# Engineering an antibody Fv against a Lysobacter PqqD family protein

The target was a PqqD family protein from Lysobacter: MNADDSVRKADGVRWRPVPQAECLMVFSPHSGRIHWLALDTWLLFELCDGRNVDAVARGYAELAGDKLGGGDARARAERGLASLLGSRLIEAAPA

The starting Fv, with heavy (HC) and light (LC) chains each numbered sequentially, was: VH: EVKLLESGPGLVAPSESLSITCTISGFSVTEAFISWIRQPPGKGLEWLGVILFKGNTGFNSLFKSRLSITRDNSKSQVFLEMDSLQTDDTAMYYCAKLWSEEPLFYWGQGTSVTVSS VL: EIVMTQSPKFMSTSIGDRVNITCKATQNIGWWLTWYQQKPGQSPQALIFLADYRLTGVPARFTGSGSGTDFTLTINNVKSEDLADYFCLQDYEYPYTFGSGTKLEIK

All structures were predicted, and all binding outcomes were computed from their interfaces rather than measured.

## The surfaces around target R16 and W36

The first mutant carried LC Y92D, and its predicted binding held steady. In CDR-L3, LC Y92 had hydrogen-bonded to target R16 through its backbone, and aspartate did the same. A main-chain bond can survive a change of side chain, which probably explained the tolerance. The new negative charge formed no salt bridge with the arginine, and the starting design remained the reference.

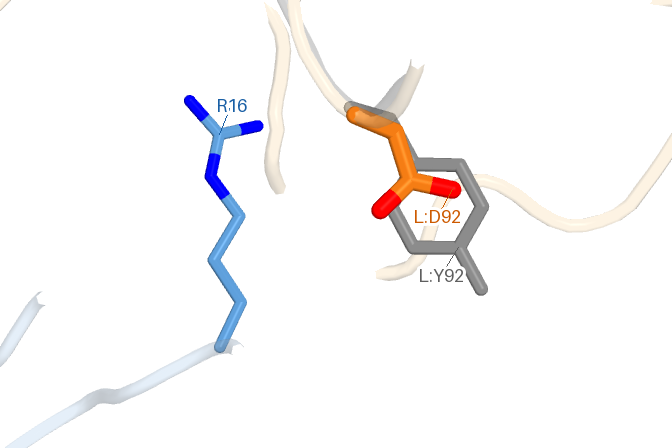
LC Y92D beside target R16, with the old side chain in gray, the new one in orange and the target in blue. Here and below, any dashes link polar atoms that lie close in one sampled model; the discussion ignores those that don't recur across predictions.

Against the reference, the HC F33Y mutant lost on predicted affinity. HC F33, in CDR-H1, had rested against a hydrophobic patch formed by target V18, A21 and W36. A hydroxyl group is costly to bury without a partner and may have suited this patch poorly, although the mutant could not be placed reliably enough to tell. Phenylalanine was retained.

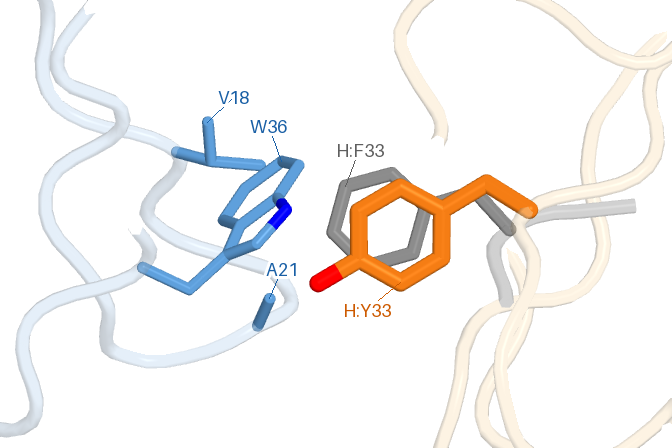
HC F33Y with target V18, A21 and W36.

LC Y92G/E93D was worth a look because it hardly moved modelled binding. Glycine gave up the backbone hydrogen bond to target R16 and only grazed that residue, as did either acid at LC position 93. Elsewhere, HC E101 gained contact with target I34. These CDR-L3 side chains seemed to contribute little, though the gain may have offset a loss. Neither mutation was kept.

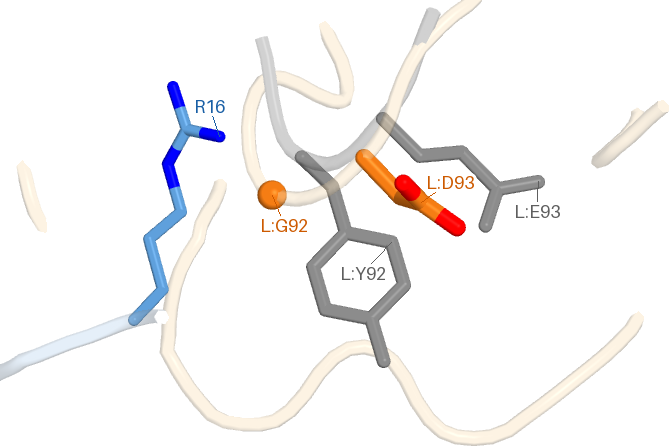
LC Y92G/E93D beside target R16.

## The LC framework, CDR-H3 and target Q20

Following LC F49V, predicted binding was essentially unaltered. This framework phenylalanine had lain against target F27, whereas the shorter valine made no lasting contact with the target. Nearby, LC Y53 picked up target G32. The contact between the two phenylalanines appeared dispensable, but removing it brought no advantage, and the reference stood.

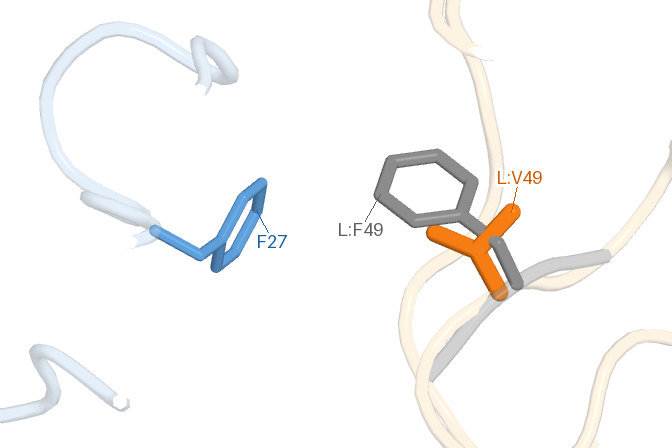
LC F49V with target F27.

HC L98Y strengthened predicted binding and became the reference. Neither leucine nor tyrosine at this CDR-H3 position made a steady contact with the target, but the neighbors changed. HC W99 settled against target W36, the backbone of HC S100 hydrogen-bonded to that same residue, and HC E101 formed a backbone-to-backbone hydrogen bond with target I34, while HC L104 lost touch with it. The larger ring probably acted indirectly, supporting a loop shape that fitted the target strand.

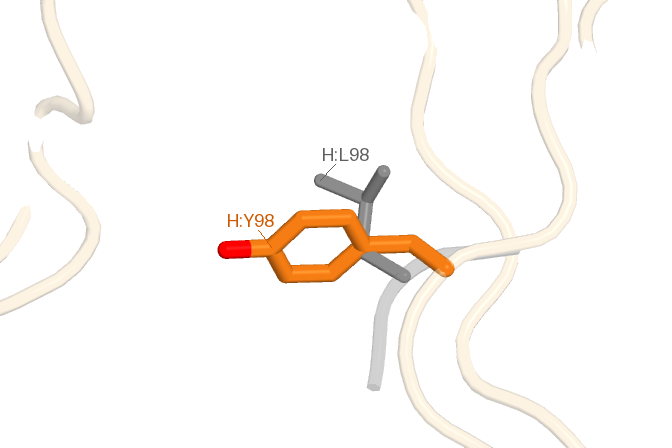
HC L98Y, with no target residue near enough to be drawn.

LC Y94F was tried next, and binding rose in the model. The CDR-L3 tyrosine had only brushed target Q20, while phenylalanine packed against it. HC F53 also gained target A21, and LC F49 lost a contact with target M25. Removing the hydroxyl may have let the ring sit closer to the glutamine side chain. The mutation joined HC L98Y in the reference.

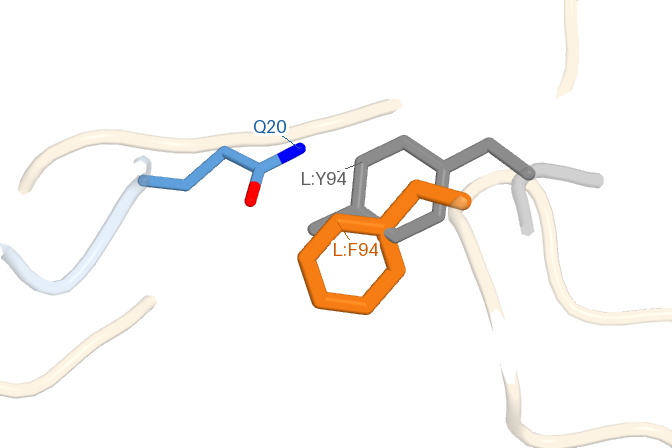
LC Y94F beside target Q20.

Compared with this reference, HC N56L lost on computed affinity and was dropped. The CDR-H2 asparagine had hydrogen-bonded to the backbone of target Q20. Leucine still touched that residue but had no polar group to make the bond, and LC Y53 also lost target P29. Nonpolar contact was apparently a poor substitute for the hydrogen bond here.

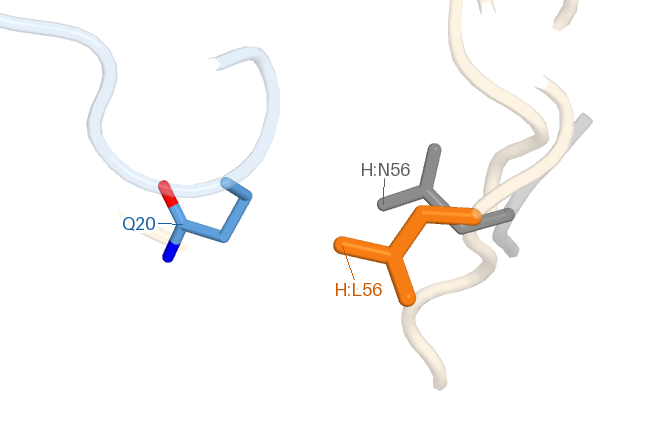
HC N56L beside target Q20.

## CDR-L2 and the surrounding loops

LC Y53K deserved attention because it impaired predicted binding. In CDR-L2, the tyrosine had covered target F27 and P29, both natural partners for an aromatic ring. Lysine lost those contacts and brought a positive charge close to target R14, while HC F53 slipped off target A21. Lost packing and charge repulsion plausibly both contributed, and tyrosine stayed.

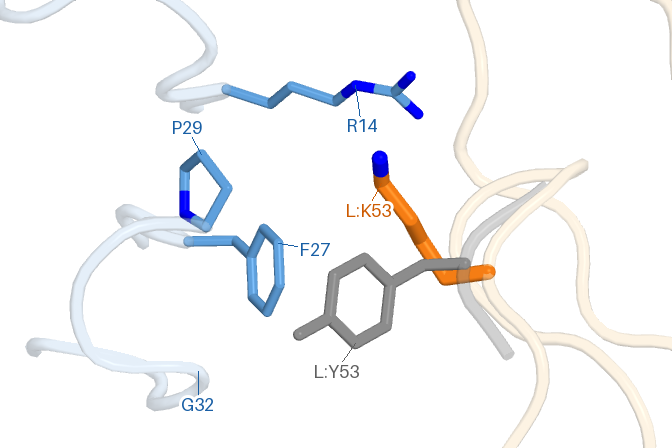
LC Y53K among target R14, F27, P29 and G32.

After HC P103Q, modelled binding was about the same. Neither residue at this CDR-H3 position engaged the target steadily. HC E101 gained packing with target I34 and H35 and a hydrogen bond to the backbone of target W36, yet these additions brought no clear benefit, for reasons the contacts did not reveal. The reference kept its proline.

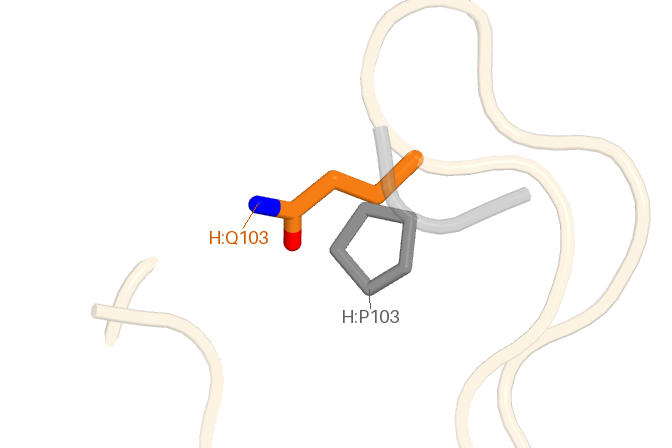
HC P103Q, with no target residue within drawing range.

LC W31Y/Y53K greatly weakened predicted binding and was discarded. In the reference, LC W31 of CDR-L1 lay against target R14, and LC Y53 against target F27 and P29. The mutant gave no trustworthy bound arrangement, so its contacts could not be read. The loss exceeded that of LC Y53K alone, suggesting that LC W31Y added a cost in this combination.

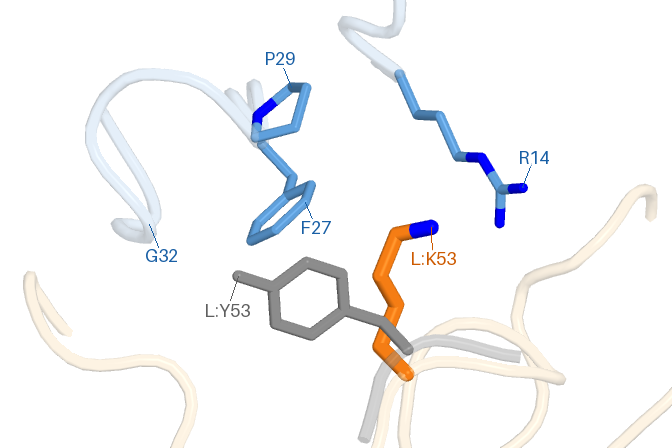
The LC Y53K site of the double mutant, with target R14, F27, P29 and G32.

When LC L50E/Y53L was tried, binding dropped in the model. Glutamate preserved the backbone hydrogen bond to target R14 and the contact with target F27, but it lost the packing against the arginine and formed no salt bridge in return. Leucine at LC position 53 reached target F27 but not P29, and HC F53 lost target A21. Thinner packing by CDR-L2 was a likely cause, though the two mutations could not be separated. Neither was carried forward.

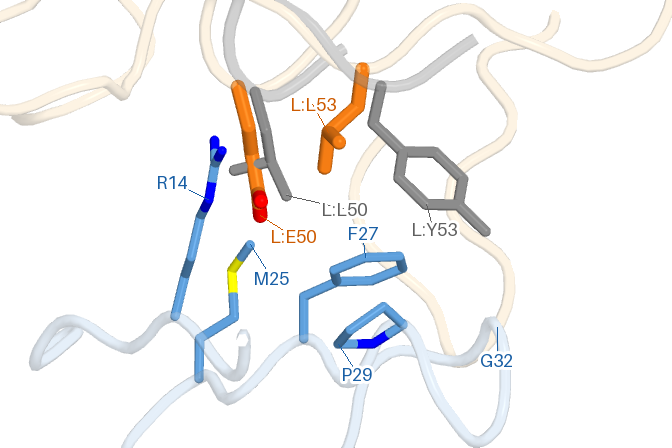
LC L50E/Y53L with target R14, M25, F27, P29 and G32.

Against the reference, LC Y92W roughly tied on predicted affinity and was not adopted. Tryptophan kept the backbone hydrogen bond to target R16 and also packed against it. Aspartate and tryptophan had now each matched tyrosine, as had glycine in a double mutant, so side-chain size and charge seemed to matter little here.

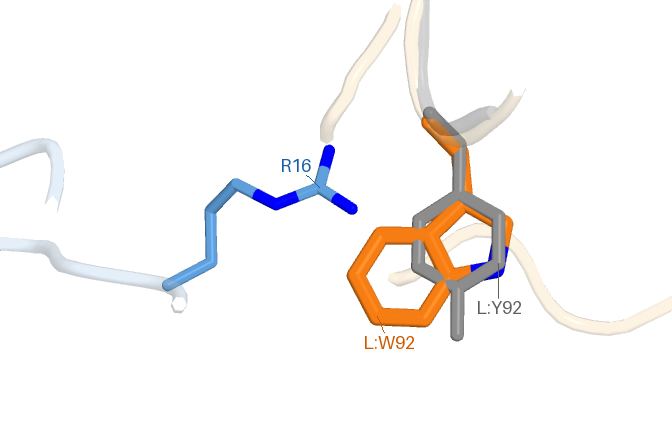
LC Y92W beside target R16.

## The HC aromatics at target A21 and W36

HC F33Y, repeated on the current reference, was instructive because it severely impaired modelled binding. Tyrosine held on to target W36 but lost the contacts that phenylalanine had made with target V18 and A21. Elsewhere, HC P103 gained target F27 and LC Y53 lost target P29. Losses in both backgrounds supported the inference that this nonpolar patch accommodated a hydroxyl poorly. Phenylalanine again stayed.

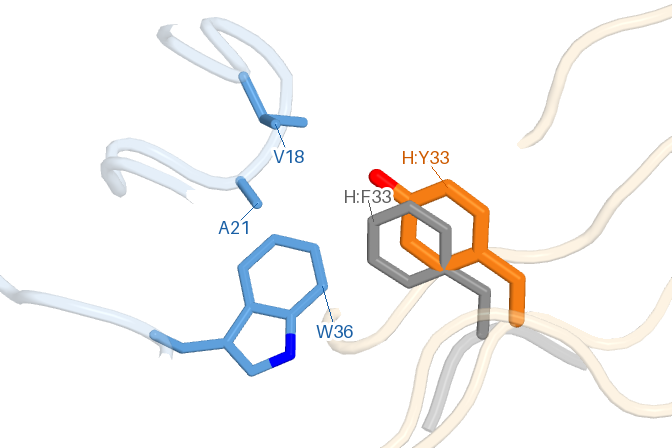
HC F33Y beside target V18, A21 and W36.

Following HC F53L, predicted binding was reduced. The CDR-H2 phenylalanine had spanned target A21 and W36, whereas leucine reached only the tryptophan. HC F33 also lost target A21, and the salt bridge from HC K54 to target E22 disappeared, although LC Y96 gained a hydrogen bond to target R16. The ring may have helped to seat its neighbors, and it was retained.

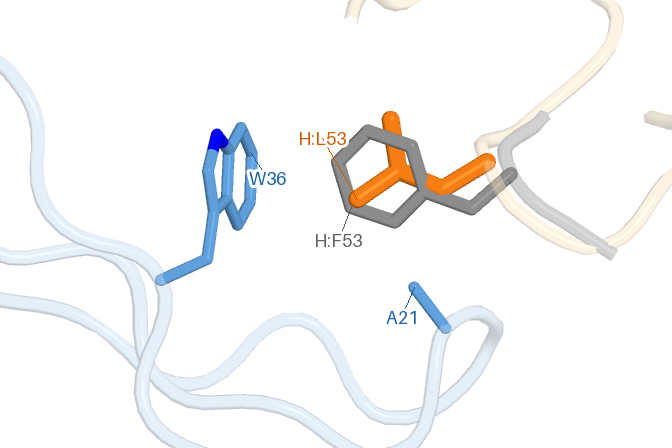
HC F53L with target A21 and W36.

## The surfaces around target R14 and R33

LC W31Y/L55H strengthened predicted binding, and both mutations entered the reference. Tyrosine lay against target R14 as tryptophan had, while neither leucine nor histidine at LC position 55, in CDR-L2, made a persistent target contact. HC E102 gained a salt bridge with target R33, and HC F53 lost target A21. A small shift in the binding arrangement may have favored the new charge pair, but neither mutation was tested alone, so neither could be given the credit.

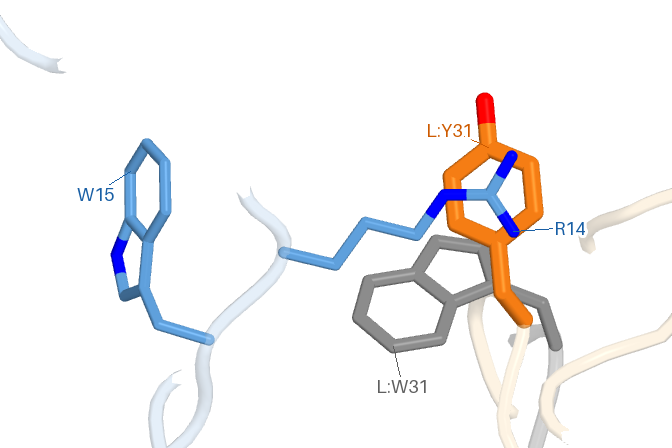
The LC W31Y site of the double mutant, with target R14 and W15.

LC Y53K/Y92W was then tried, and computed binding fell sharply. Lysine still touched target F27, as tyrosine had, but placed its charge near target R14. Tryptophan at LC position 92 preserved both the backbone bond and the packing with target R16. The salt bridge from HC E102 to target R33 was lost. The earlier single mutants pointed to lysine as the likelier cause, and the pair was rejected.

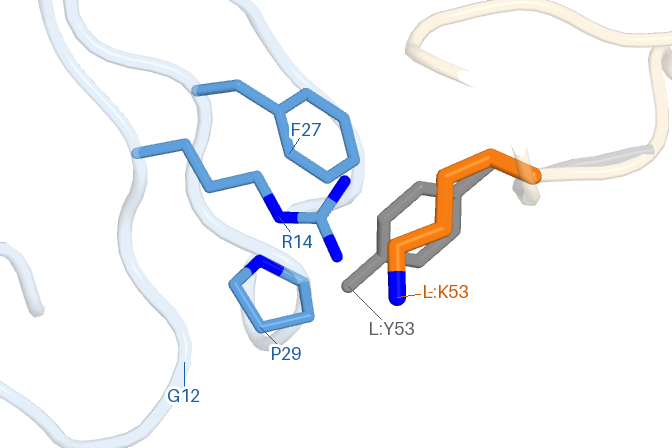
The LC Y53K site of the double mutant, with target G12, R14, F27 and P29.

Against the same reference, LC Y53K alone lost heavily on predicted affinity. Lysine again touched target F27 and sat close to target R14. HC E102 lost its salt bridge and LC F49 lost target F27, although LC W32 gained target R14. Lysine was thus sufficient for a large loss even with some packing preserved, consistent with repulsion between the positive charges. The reference was unchanged.

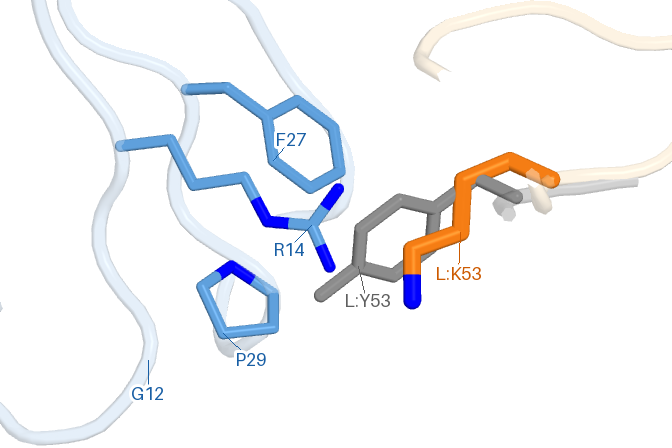
LC Y53K among target G12, R14, F27 and P29.

HC L104I merited a look because it greatly impaired predicted binding. Neither isomer at this CDR-H3 position held a steady contact with the target. Nevertheless, HC S100 lost its backbone bond to target W36, HC E102 its salt bridge with target R33, and LC Y92 its packing with target R16, while LC Y96 gained a hydrogen bond to the latter. Isoleucine branches closer to the backbone and may have distorted the loop. Leucine was kept.

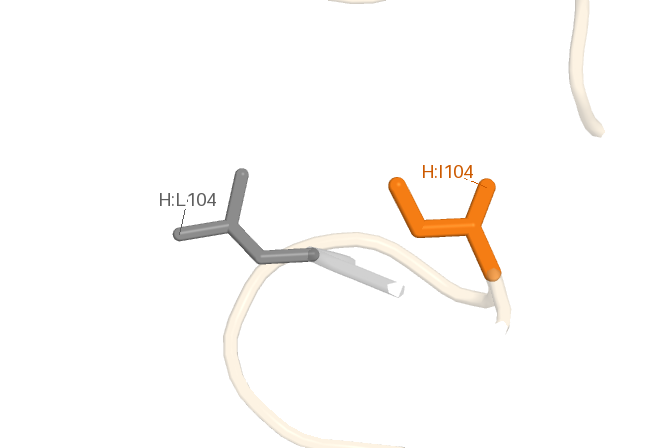
HC L104I, with the old binder laid onto the new pose and no target residue near enough to be drawn.

## The interface as a whole

The best design combined HC L98Y with LC W31Y/L55H/Y94F: VH: EVKLLESGPGLVAPSESLSITCTISGFSVTEAFISWIRQPPGKGLEWLGVILFKGNTGFNSLFKSRLSITRDNSKSQVFLEMDSLQTDDTAMYYCAKYWSEEPLFYWGQGTSVTVSS VL: EIVMTQSPKFMSTSIGDRVNITCKATQNIGYWLTWYQQKPGQSPQALIFLADYRHTGVPARFTGSGSGTDFTLTINNVKSEDLADYFCLQDYEFPYTFGSGTKLEIK

Its predicted binding was far better than that of the starting design, and its interface was modelled with moderate confidence.

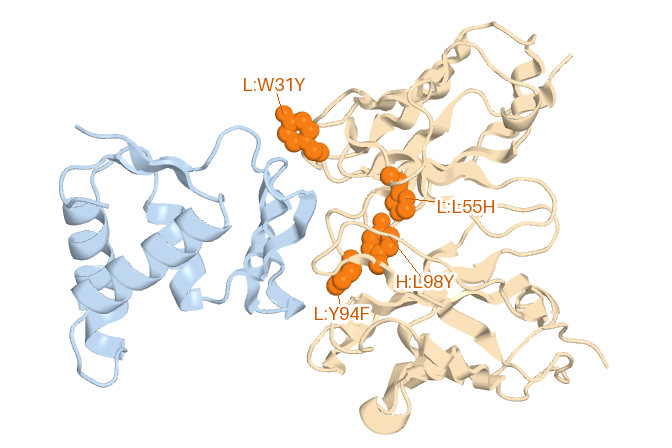
The final complex, with the target in pale blue, the binder in pale orange and the side chains that differ from the start as orange spheres.

On the heavy chain, the predictions favored phenylalanine at positions 33 and 53, against the hydrophobic surface around target W36, and a hydrogen-bonding asparagine at position 56, facing target Q20. HC K54 paired with target E22. In CDR-H3, HC W99 packed against target M25, I34 and W36, the backbone bonded to the target strand, and HC E101 and E102 met target R33. Tyrosine at HC position 98 and leucine at 104 were preferred, probably as supports for that loop.

On the light chain, the predictions favored phenylalanine at position 94 against target Q20, tyrosine at 53 against target F27, and tyrosine at 31 together with histidine at 55. In the final model, LC Y31, L50 and D52 offered target R14 a ring, a backbone hydrogen bond and a negative charge, while LC W32 and the CDR-L3 backbone held target R16. LC positions 49 and 92 and HC position 103 tolerated the substitutions tried. The predictions disfavored a positive charge at LC position 53, the LC L50E/Y53L pair, a hydroxyl on the ring at HC position 33, leucine at HC position 53 or 56, and isoleucine at HC position 104.